# Supplementary Note: Mutations in an Antibody Fv Modelled Against a TonB-Dependent Receptor

## The starting design and its footprint

The target was a TonB-dependent receptor from Cytophagales, possibly represented by a single domain. Receptors of this family import nutrients across the bacterial outer membrane.

Target sequence: MKKQFLFTLFFAFFFAAMSQIQAQSRTVSGTVKDYEGKALQGITVQIKGTTMGAGTNANGGFKMKAGIGVLLVFSKKGFITEEVAIGNKTQIDVTMYPDTRKGKRKRKKAMKKKK

The binder was an antibody Fv, a paired heavy and light variable domain.

Starting design: VH: EVQLQQSGPELVQPGASVKISCKTSGYDFELYWTHWVKQSHGKSLEWIGGIFPMSDKISYKQSFKDKATLTVDKSSSTAYMELNSLTSEDSAVYYCATEGFDYWGQGTLVTVSA VL: DILLTQSPAILSVSPGERVSFSCRASQSVGRGLHWFQQRINGSPRLLIEYASSSASGIPSRFSGSGSGTDFTLTINSVESEDIADYYCQQFSKEPPTFGSGTKLEIK

Predicted starting complex, target first:
């Protein structure tokens, strides 16, 4: 009796929580820095295949609305474009690398460490 | 408070040009796309194009590439759309909208007299 | 360009009724679909973004569902202030496109 009541209450709470999540739009934010930790202003953050996105401010910060599971494209002339699948995350921090020999080497090294 | 204030209605002759303004406030204008949308009387909405001031990106629907020109003035946080070679088919309400289409201007009625 | 077909063209319902608006895309748009309300003489108002997420300040009686090609906007208890035209918009593939709209009448 008591255990069944506790499971029922937990299950009802879980359903109520899931309903609230679906009723809200979501804001995704984050920072963009180079491999030396310097904030990158003027980075375009765009939902892949759309004209929806935002730029990074002087602190490397961006803020935009994005649905669950979209692919964000981070780009700027002179930098290697980065594509990030965000899943259900609302905080996305990205390191970008100059489109140079040194930058490509640094990026390749960083990608090996992430695995 | 995000606001988009458009210029007033225009009554123009066929063959003329018109330039519609969209003055924005309450957000970092140059960090986001501004979109333009046409609505002919009694008809649905049609995307014309968008402009992203920070990256100098402009995108047009193909049918508007030779009709519309999008520009911005970053210092006044104002977007502009110029429509050239006007015909009766261009008579419509024109809207500007923010990046996510969550804020819209009040609309600018353009009437091309016969 | 992706064609959005809305049906029916007109919905006529009584206050307090549940109503559903249909939008069908000519090809998959994933979850890249918005719903808008436009009252007479008003600008479009974003209701639902990304198929199912409520926009800021939108009453809880509005909800959206679907993905791919079939999408539904639902008002679970219609109020007189809901008299308007309703449009779907896809933004999954450039150019963004809008449906032809459904007019909601209260009777």

Every structure and every change in binding described here was computed by a model judging predicted interfaces; none was measured. Residues are numbered sequentially along each chain. Binder residues are marked heavy or light; those without a mark belong to the target.

The starting design was predicted to sit over target strands and the loops joining them. Heavy CDR-H1 supplied much of the centre: heavy Leu31 paired backbone to backbone with Gly55, the heavy Tyr32 side chain lay on Ala54 and hydrogen-bonded to the backbone of Lys63, and heavy Trp33 covered Thr51, Met52 and Gly53. In CDR-H2, heavy Phe52 and heavy Met54 lined the strand around Thr44. Heavy Asp102 formed a salt bridge with Lys65, while light Glu49, light Tyr50 and light Ser53 held the edge near Ser25 and Ala66.

In each round, mutations were made to the working design, the best found so far.

## Heavy CDR-H3 and the light-chain edge

Round 1 tested heavy Phe101→Tyr, in CDR-H3. It ranked better and became the working design. The contacts do not explain why: neither side chain held a steady target contact, and heavy Trp33 even lost its hydrogen bond to the backbone of Thr51.

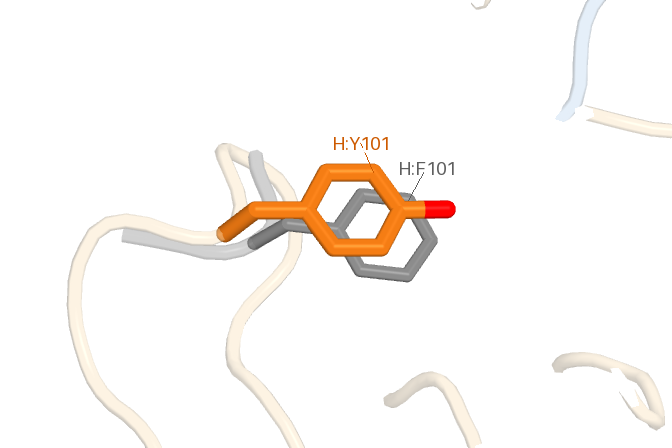
Heavy Phe101→Tyr, with the old side chain in gray and the new one in orange; target residues are blue in these close-ups, but none lies near enough to be drawn here. These views use one predicted model apiece and draw its polar contacts as dashes; the description keeps to bonds found in a majority of the models.

Round 2 tested light Tyr50→Ile, in CDR-L2. It ranked worse, so the working design stood. The tyrosine had hydrogen-bonded to the backbone of Lys65 and rested against Lys65, Ala66 and Gly67; isoleucine kept only the last two neighbours. The likely cost was the loss of a polar aromatic side chain that could serve Lys65.

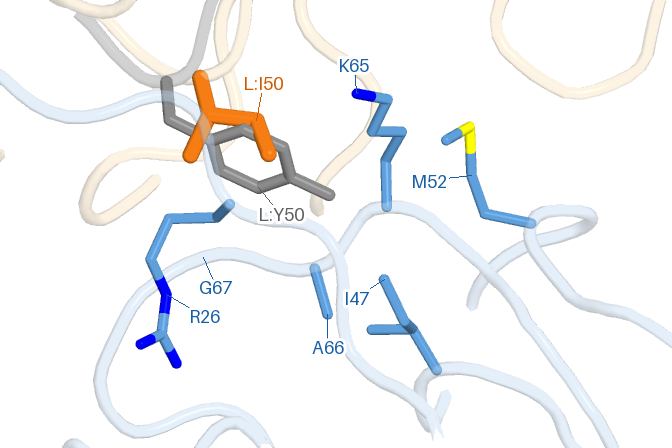
Light Tyr50→Ile beside Lys65, Ala66 and Gly67.

## Heavy CDR-H2, CDR-H1 and the CDR-H3 turn

Round 3 brought heavy Ser55→Leu, in CDR-H2. Predicted affinity fell, and the mutation was not kept. Serine had only grazed Thr44, and leucine did little more, touching Gly42 and Thr44 lightly. Meanwhile heavy Trp33 lost its packing against Thr51, Met52 and Gly53, which new contacts from heavy Tyr32 and light Phe91 evidently did not repay. The added bulk may have disturbed the neighbouring fit.

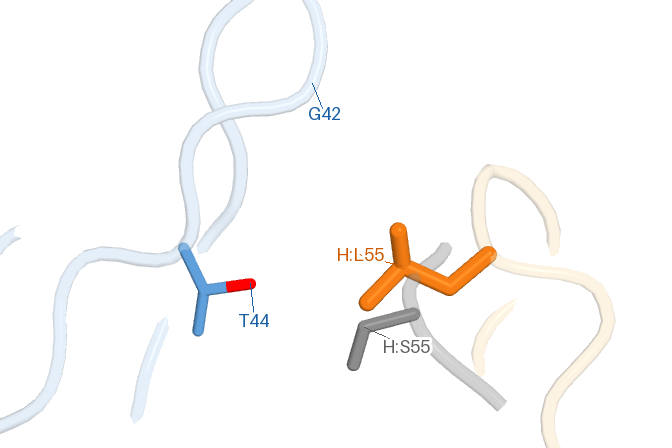
Heavy Ser55→Leu near Gly42 and Thr44.

In round 4 the mutation was heavy Tyr32→His, in CDR-H1. It was predicted to diminish binding by a large margin and was dropped. Histidine stayed against Ala54 but lost the tyrosine's hydrogen bond to the backbone of Lys63. Its smaller, more polar ring was probably a poorer filler as well.

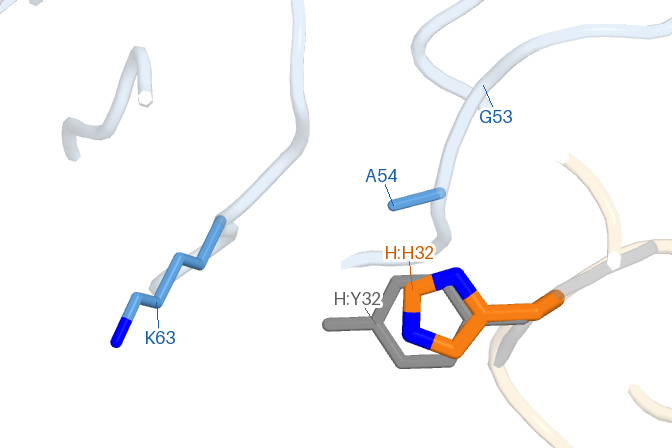
Heavy Tyr32→His beside Gly53, Ala54 and Lys63.

Round 5 moved to CDR-H3 with heavy Gly100→Pro. This design ranked worse, leaving the working design unchanged. Proline gained packing against Met52, which glycine had only brushed, and light His34 and light Tyr50 also picked up contacts. Yet heavy Trp33 again came away from Thr51, Met52 and Gly53. Proline's rigidity may have suited this turn poorly.

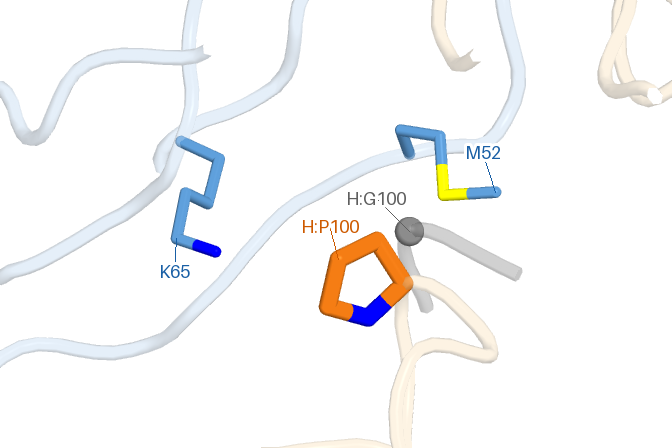
Heavy Gly100→Pro near Met52 and Lys65.

Round 6 returned to CDR-H1 with heavy Tyr32→Arg. Predicted affinity fell sharply, and the tyrosine was retained. Arginine preserved the hydrogen bond to the backbone of Lys63 but no longer packed against Ala54. The bond alone therefore seemed insufficient without an aromatic ring, and a second positive charge near Lys63 may have added to the cost.

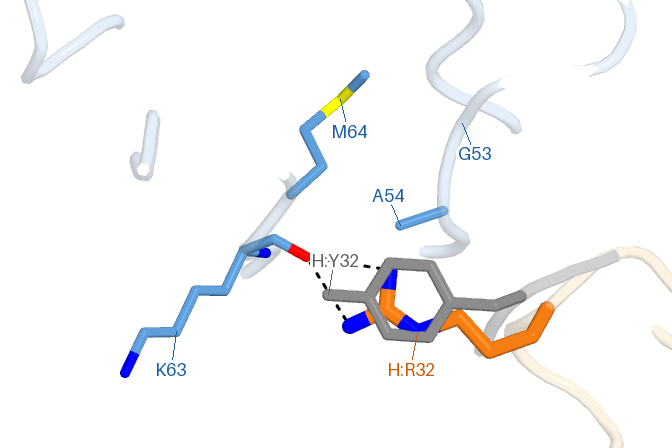
Heavy Tyr32→Arg beside Gly53, Ala54, Lys63 and Met64.

Round 7 tried heavy Tyr32→Phe at the same position. It too ranked worse, though not by the large margin seen with histidine or arginine, and it was not carried forward. Phenylalanine kept the ring against Ala54 and gave up the hydrogen bond to Lys63. New contacts from light Ser53 and light Glu94 did not compensate, which suggests that the tyrosine's hydroxyl mattered in addition to its ring.

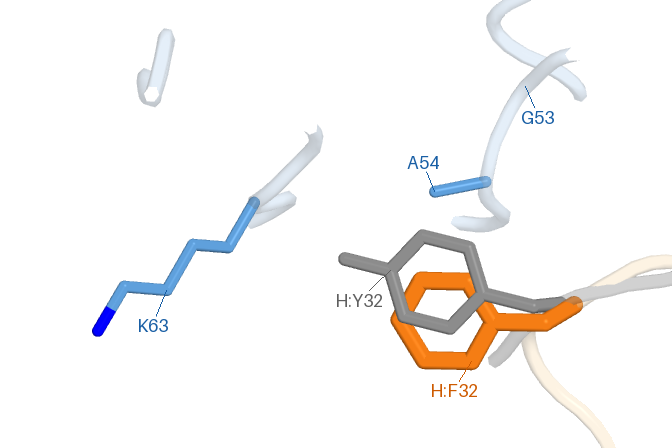
Heavy Tyr32→Phe beside Gly53, Ala54 and Lys63.

Round 8 combined heavy Leu31→Ser + heavy Tyr32→Pro. The pair ranked far worse and was rejected. The model could not place the altered loop reliably, so its new contacts cannot be read. Losing the tyrosine agrees with the earlier results at heavy 32, but the share due to heavy Ser31 remains unknown.

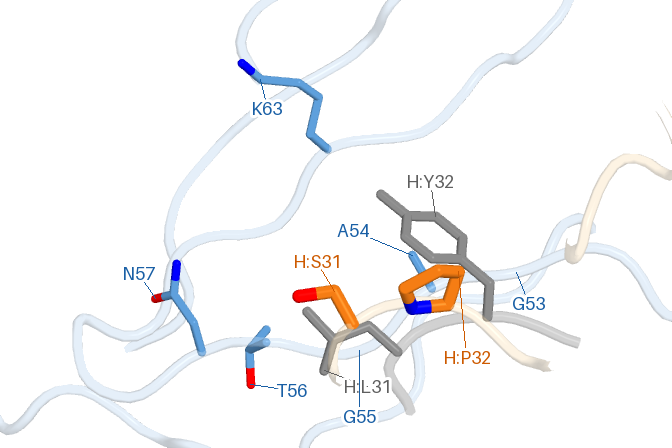
Heavy Leu31→Ser + heavy Tyr32→Pro, facing Ala54, Gly55, Asn57 and Lys63.

## The light-chain rim and the heavy CDR-H2 strand face

Round 9 tested light Ser52→Tyr, in CDR-L2. It made no appreciable difference to the ranking, and the working design stayed as it was. Serine had skimmed Ala23; tyrosine skimmed Gln22 and Ala23. The larger ring apparently found no real surface to cover at this rim.

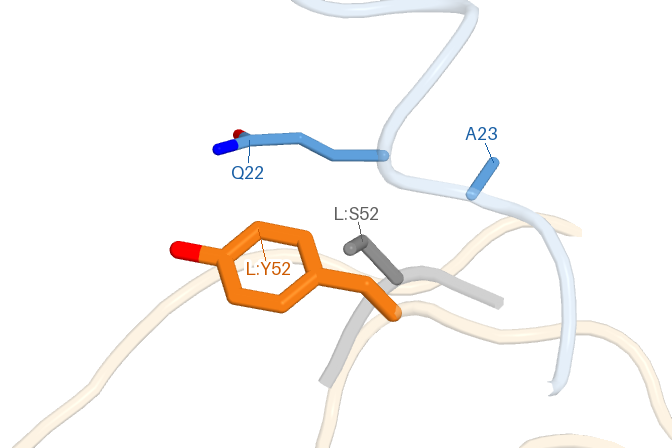
Light Ser52→Tyr near Gln22 and Ala23.

In round 10, heavy Met54→Tyr was introduced in CDR-H2. The model predicted weaker binding, and methionine was kept. Methionine had rested against Gly42 and Gly55; tyrosine turned to Gln41, with a hydrogen bond and packing there, while still touching Gly42. A large aromatic side chain was perhaps too bulky for this spot, even with a new polar partner.

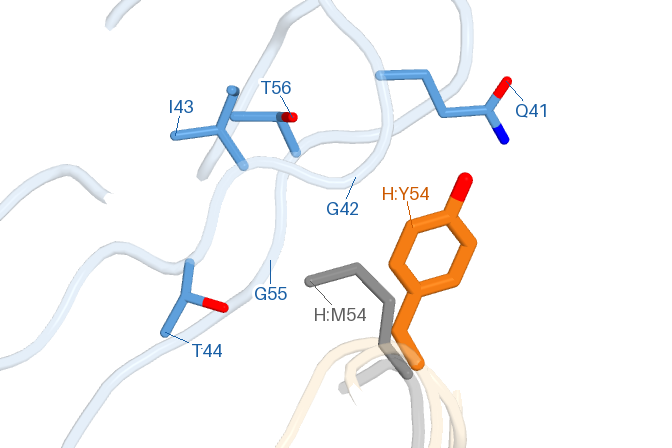
Heavy Met54→Tyr near Gln41, Gly42, Thr44 and Gly55.

Round 11 placed heavy Gly100→Lys in CDR-H3. It ranked worse and was set aside. The new lysine packed along Lys65, bringing two positive charges close together. Their repulsion is a plausible reason, and an added contact between light Tyr50 and Ser25 did not offset it.

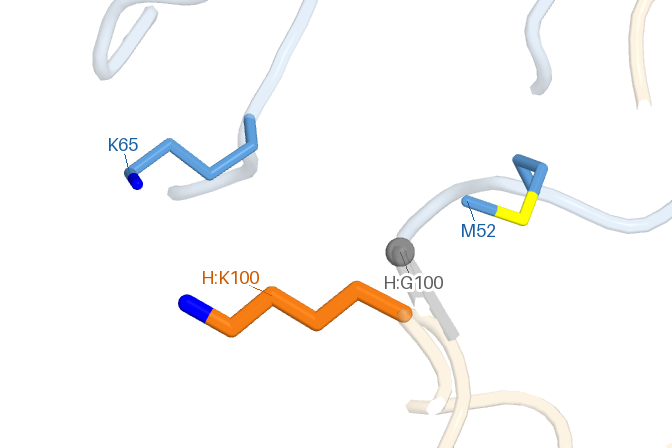
Heavy Gly100→Lys near Met52 and Lys65.

Round 12 tested heavy Phe52→Trp, in CDR-H2. It was predicted to boost binding and became the new working design. Phenylalanine had covered Thr44 and Ala54; tryptophan covered both and reached Gln46 and Gly53. Heavy Met54 also settled on Thr44, and heavy Lys57 gained a hydrogen bond to Gln46. The wider aromatic surface probably suited this shallow strand face.

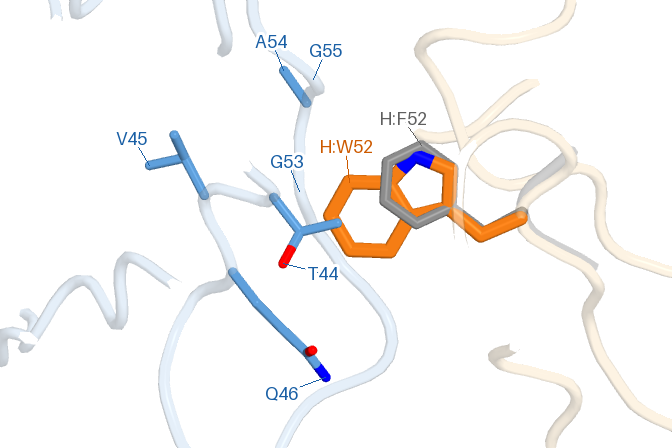
Heavy Phe52→Trp over Thr44, Gln46, Gly53 and Ala54.

## Contacts across both chains

Round 13 paired heavy Leu31→Ile, in CDR-H1, with light Pro96→Leu, in CDR-L3. Together they ranked far worse, so neither was adopted. Heavy Ile31 kept the backbone pairing with Gly55 and added Asn57, and light Leu96 packed more firmly on Thr51. However, the whole predicted pose shifted, and both heavy Trp33 and heavy His35 lost packing on Thr51. The damage cannot be assigned to either mutation.

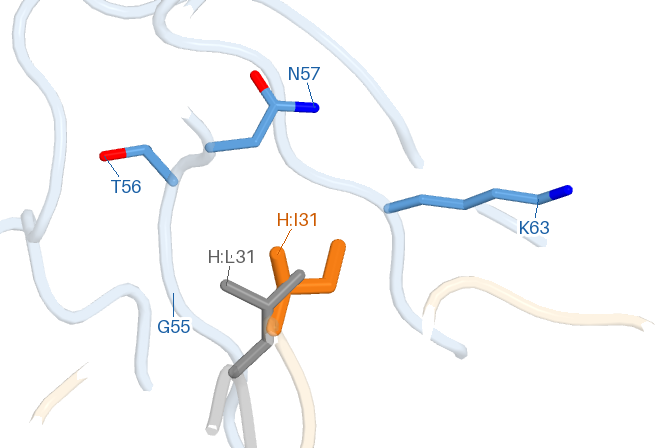
Heavy Leu31→Ile, one of this round's two mutations, near Gly55, Thr56, Asn57 and Lys63.

Round 14 tested light Tyr50→His, in CDR-L2. Predicted affinity was essentially unchanged, and tyrosine remained. Histidine kept Ala66 and Gly67 but gave up packing on Lys65, and light Ser53 moved off Ser25. As another polar aromatic residue, histidine may have been a closer substitute than isoleucine.

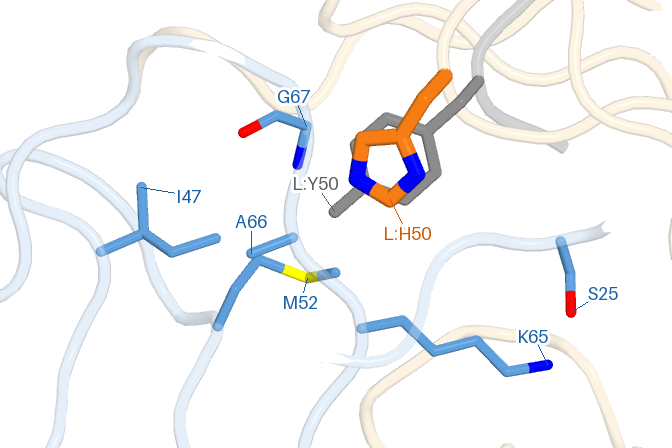
Light Tyr50→His near Ser25, Lys65, Ala66 and Gly67.

Round 15 joined heavy Met54→Val + heavy Glu99→Tyr, in CDR-H2 and CDR-H3. The pair ranked better and was carried forward. Heavy Val54 kept only Gly42 from methionine's contacts with Gly42, Thr44 and Gly55. Heavy Tyr99 exchanged glutamate's contacts with Met52 and Gly53, including a hydrogen bond to the backbone of Gly53, for packing on Lys65. Heavy Leu31 also reached Thr56 and Asn57. An aromatic ring can lie well along a lysine side chain, but the gain belongs to the pair and cannot be divided.

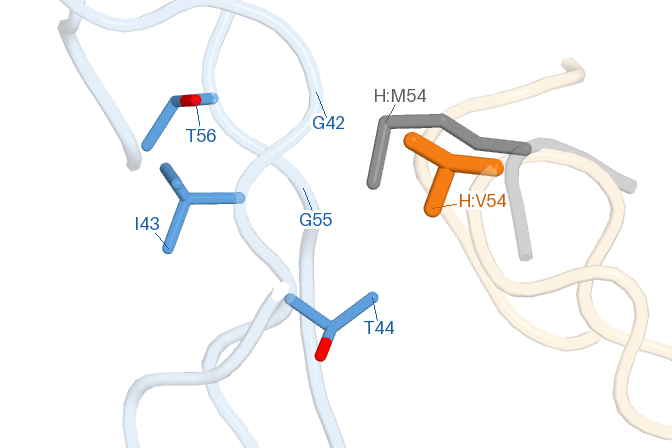
Heavy Met54→Val, one of this round's two mutations, near Gly42, Thr44 and Gly55.

Round 16 tested heavy Ser59→Lys, in CDR-H2. It ranked about level with the working design, which was left unchanged. Both side chains made only slight contact with Thr51, consistent with a position at the margin of the interface.

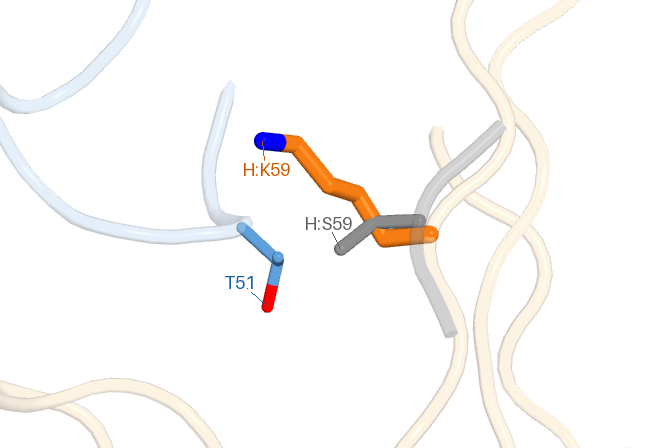
Heavy Ser59→Lys near Thr51.

## The final design

The best design overall was the one from round 15, carrying heavy Phe52→Trp, heavy Met54→Val, heavy Glu99→Tyr and heavy Phe101→Tyr. It ranked far better than the starting design, with a confidently predicted interface. In this final model heavy Tyr101 did rest against Met52, a contact absent when that mutation first appeared.

Final design: VH: EVQLQQSGPELVQPGASVKISCKTSGYDFELYWTHWVKQSHGKSLEWIGGIWPVSDKISYKQSFKDKATLTVDKSSSTAYMELNSLTSEDSAVYYCATYGYDYWGQGTLVTVSA VL: DILLTQSPAILSVSPGERVSFSCRASQSVGRGLHWFQQRINGSPRLLIEYASSSASGIPSRFSGSGSGTDFTLTINSVESEDIADYYCQQFSKEPPTFGSGTKLEIK

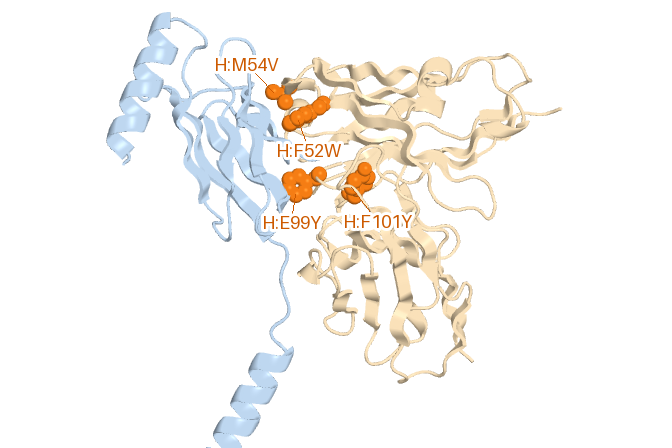
The whole final complex, with the target in pale blue, the binder in pale orange and the side chains changed from the start as orange spheres.

## What this target wants from a binder

The predictions favored a broad aromatic patch from the heavy chain. Position 52 favored tryptophan over phenylalanine across Thr44, Gln46, Gly53 and Ala54. Position 32 favored tyrosine, whose ring met Ala54 and whose hydroxyl suited the backbone of Lys63; phenylalanine, histidine and arginine all ranked worse. Heavy Trp33 was never mutated, but its packing on Thr51, Met52 and Gly53 was lost in several weaker designs.

Lys65 appeared to welcome acidic partners, namely heavy Asp102 and light Glu49, though neither was tested by mutation. Extra positive charge beside it, as with lysine at heavy 100, was best avoided; glycine was also favored over proline there. Light 50 favored tyrosine or histidine over isoleucine.

Other lessons are less certain. Tyrosine was favored at heavy 101 without a clear contact-based reason. At heavy 54 tyrosine ranked worse than methionine, while valine succeeded only alongside heavy Tyr99, so neither half of that pair is proven. Heavy Leu31 and light Pro96 were changed only in combinations, leaving their own needs unresolved. Serine was favored over leucine at heavy 55. Light 52 and heavy 59 tolerated the larger side chains tried but offered little to gain.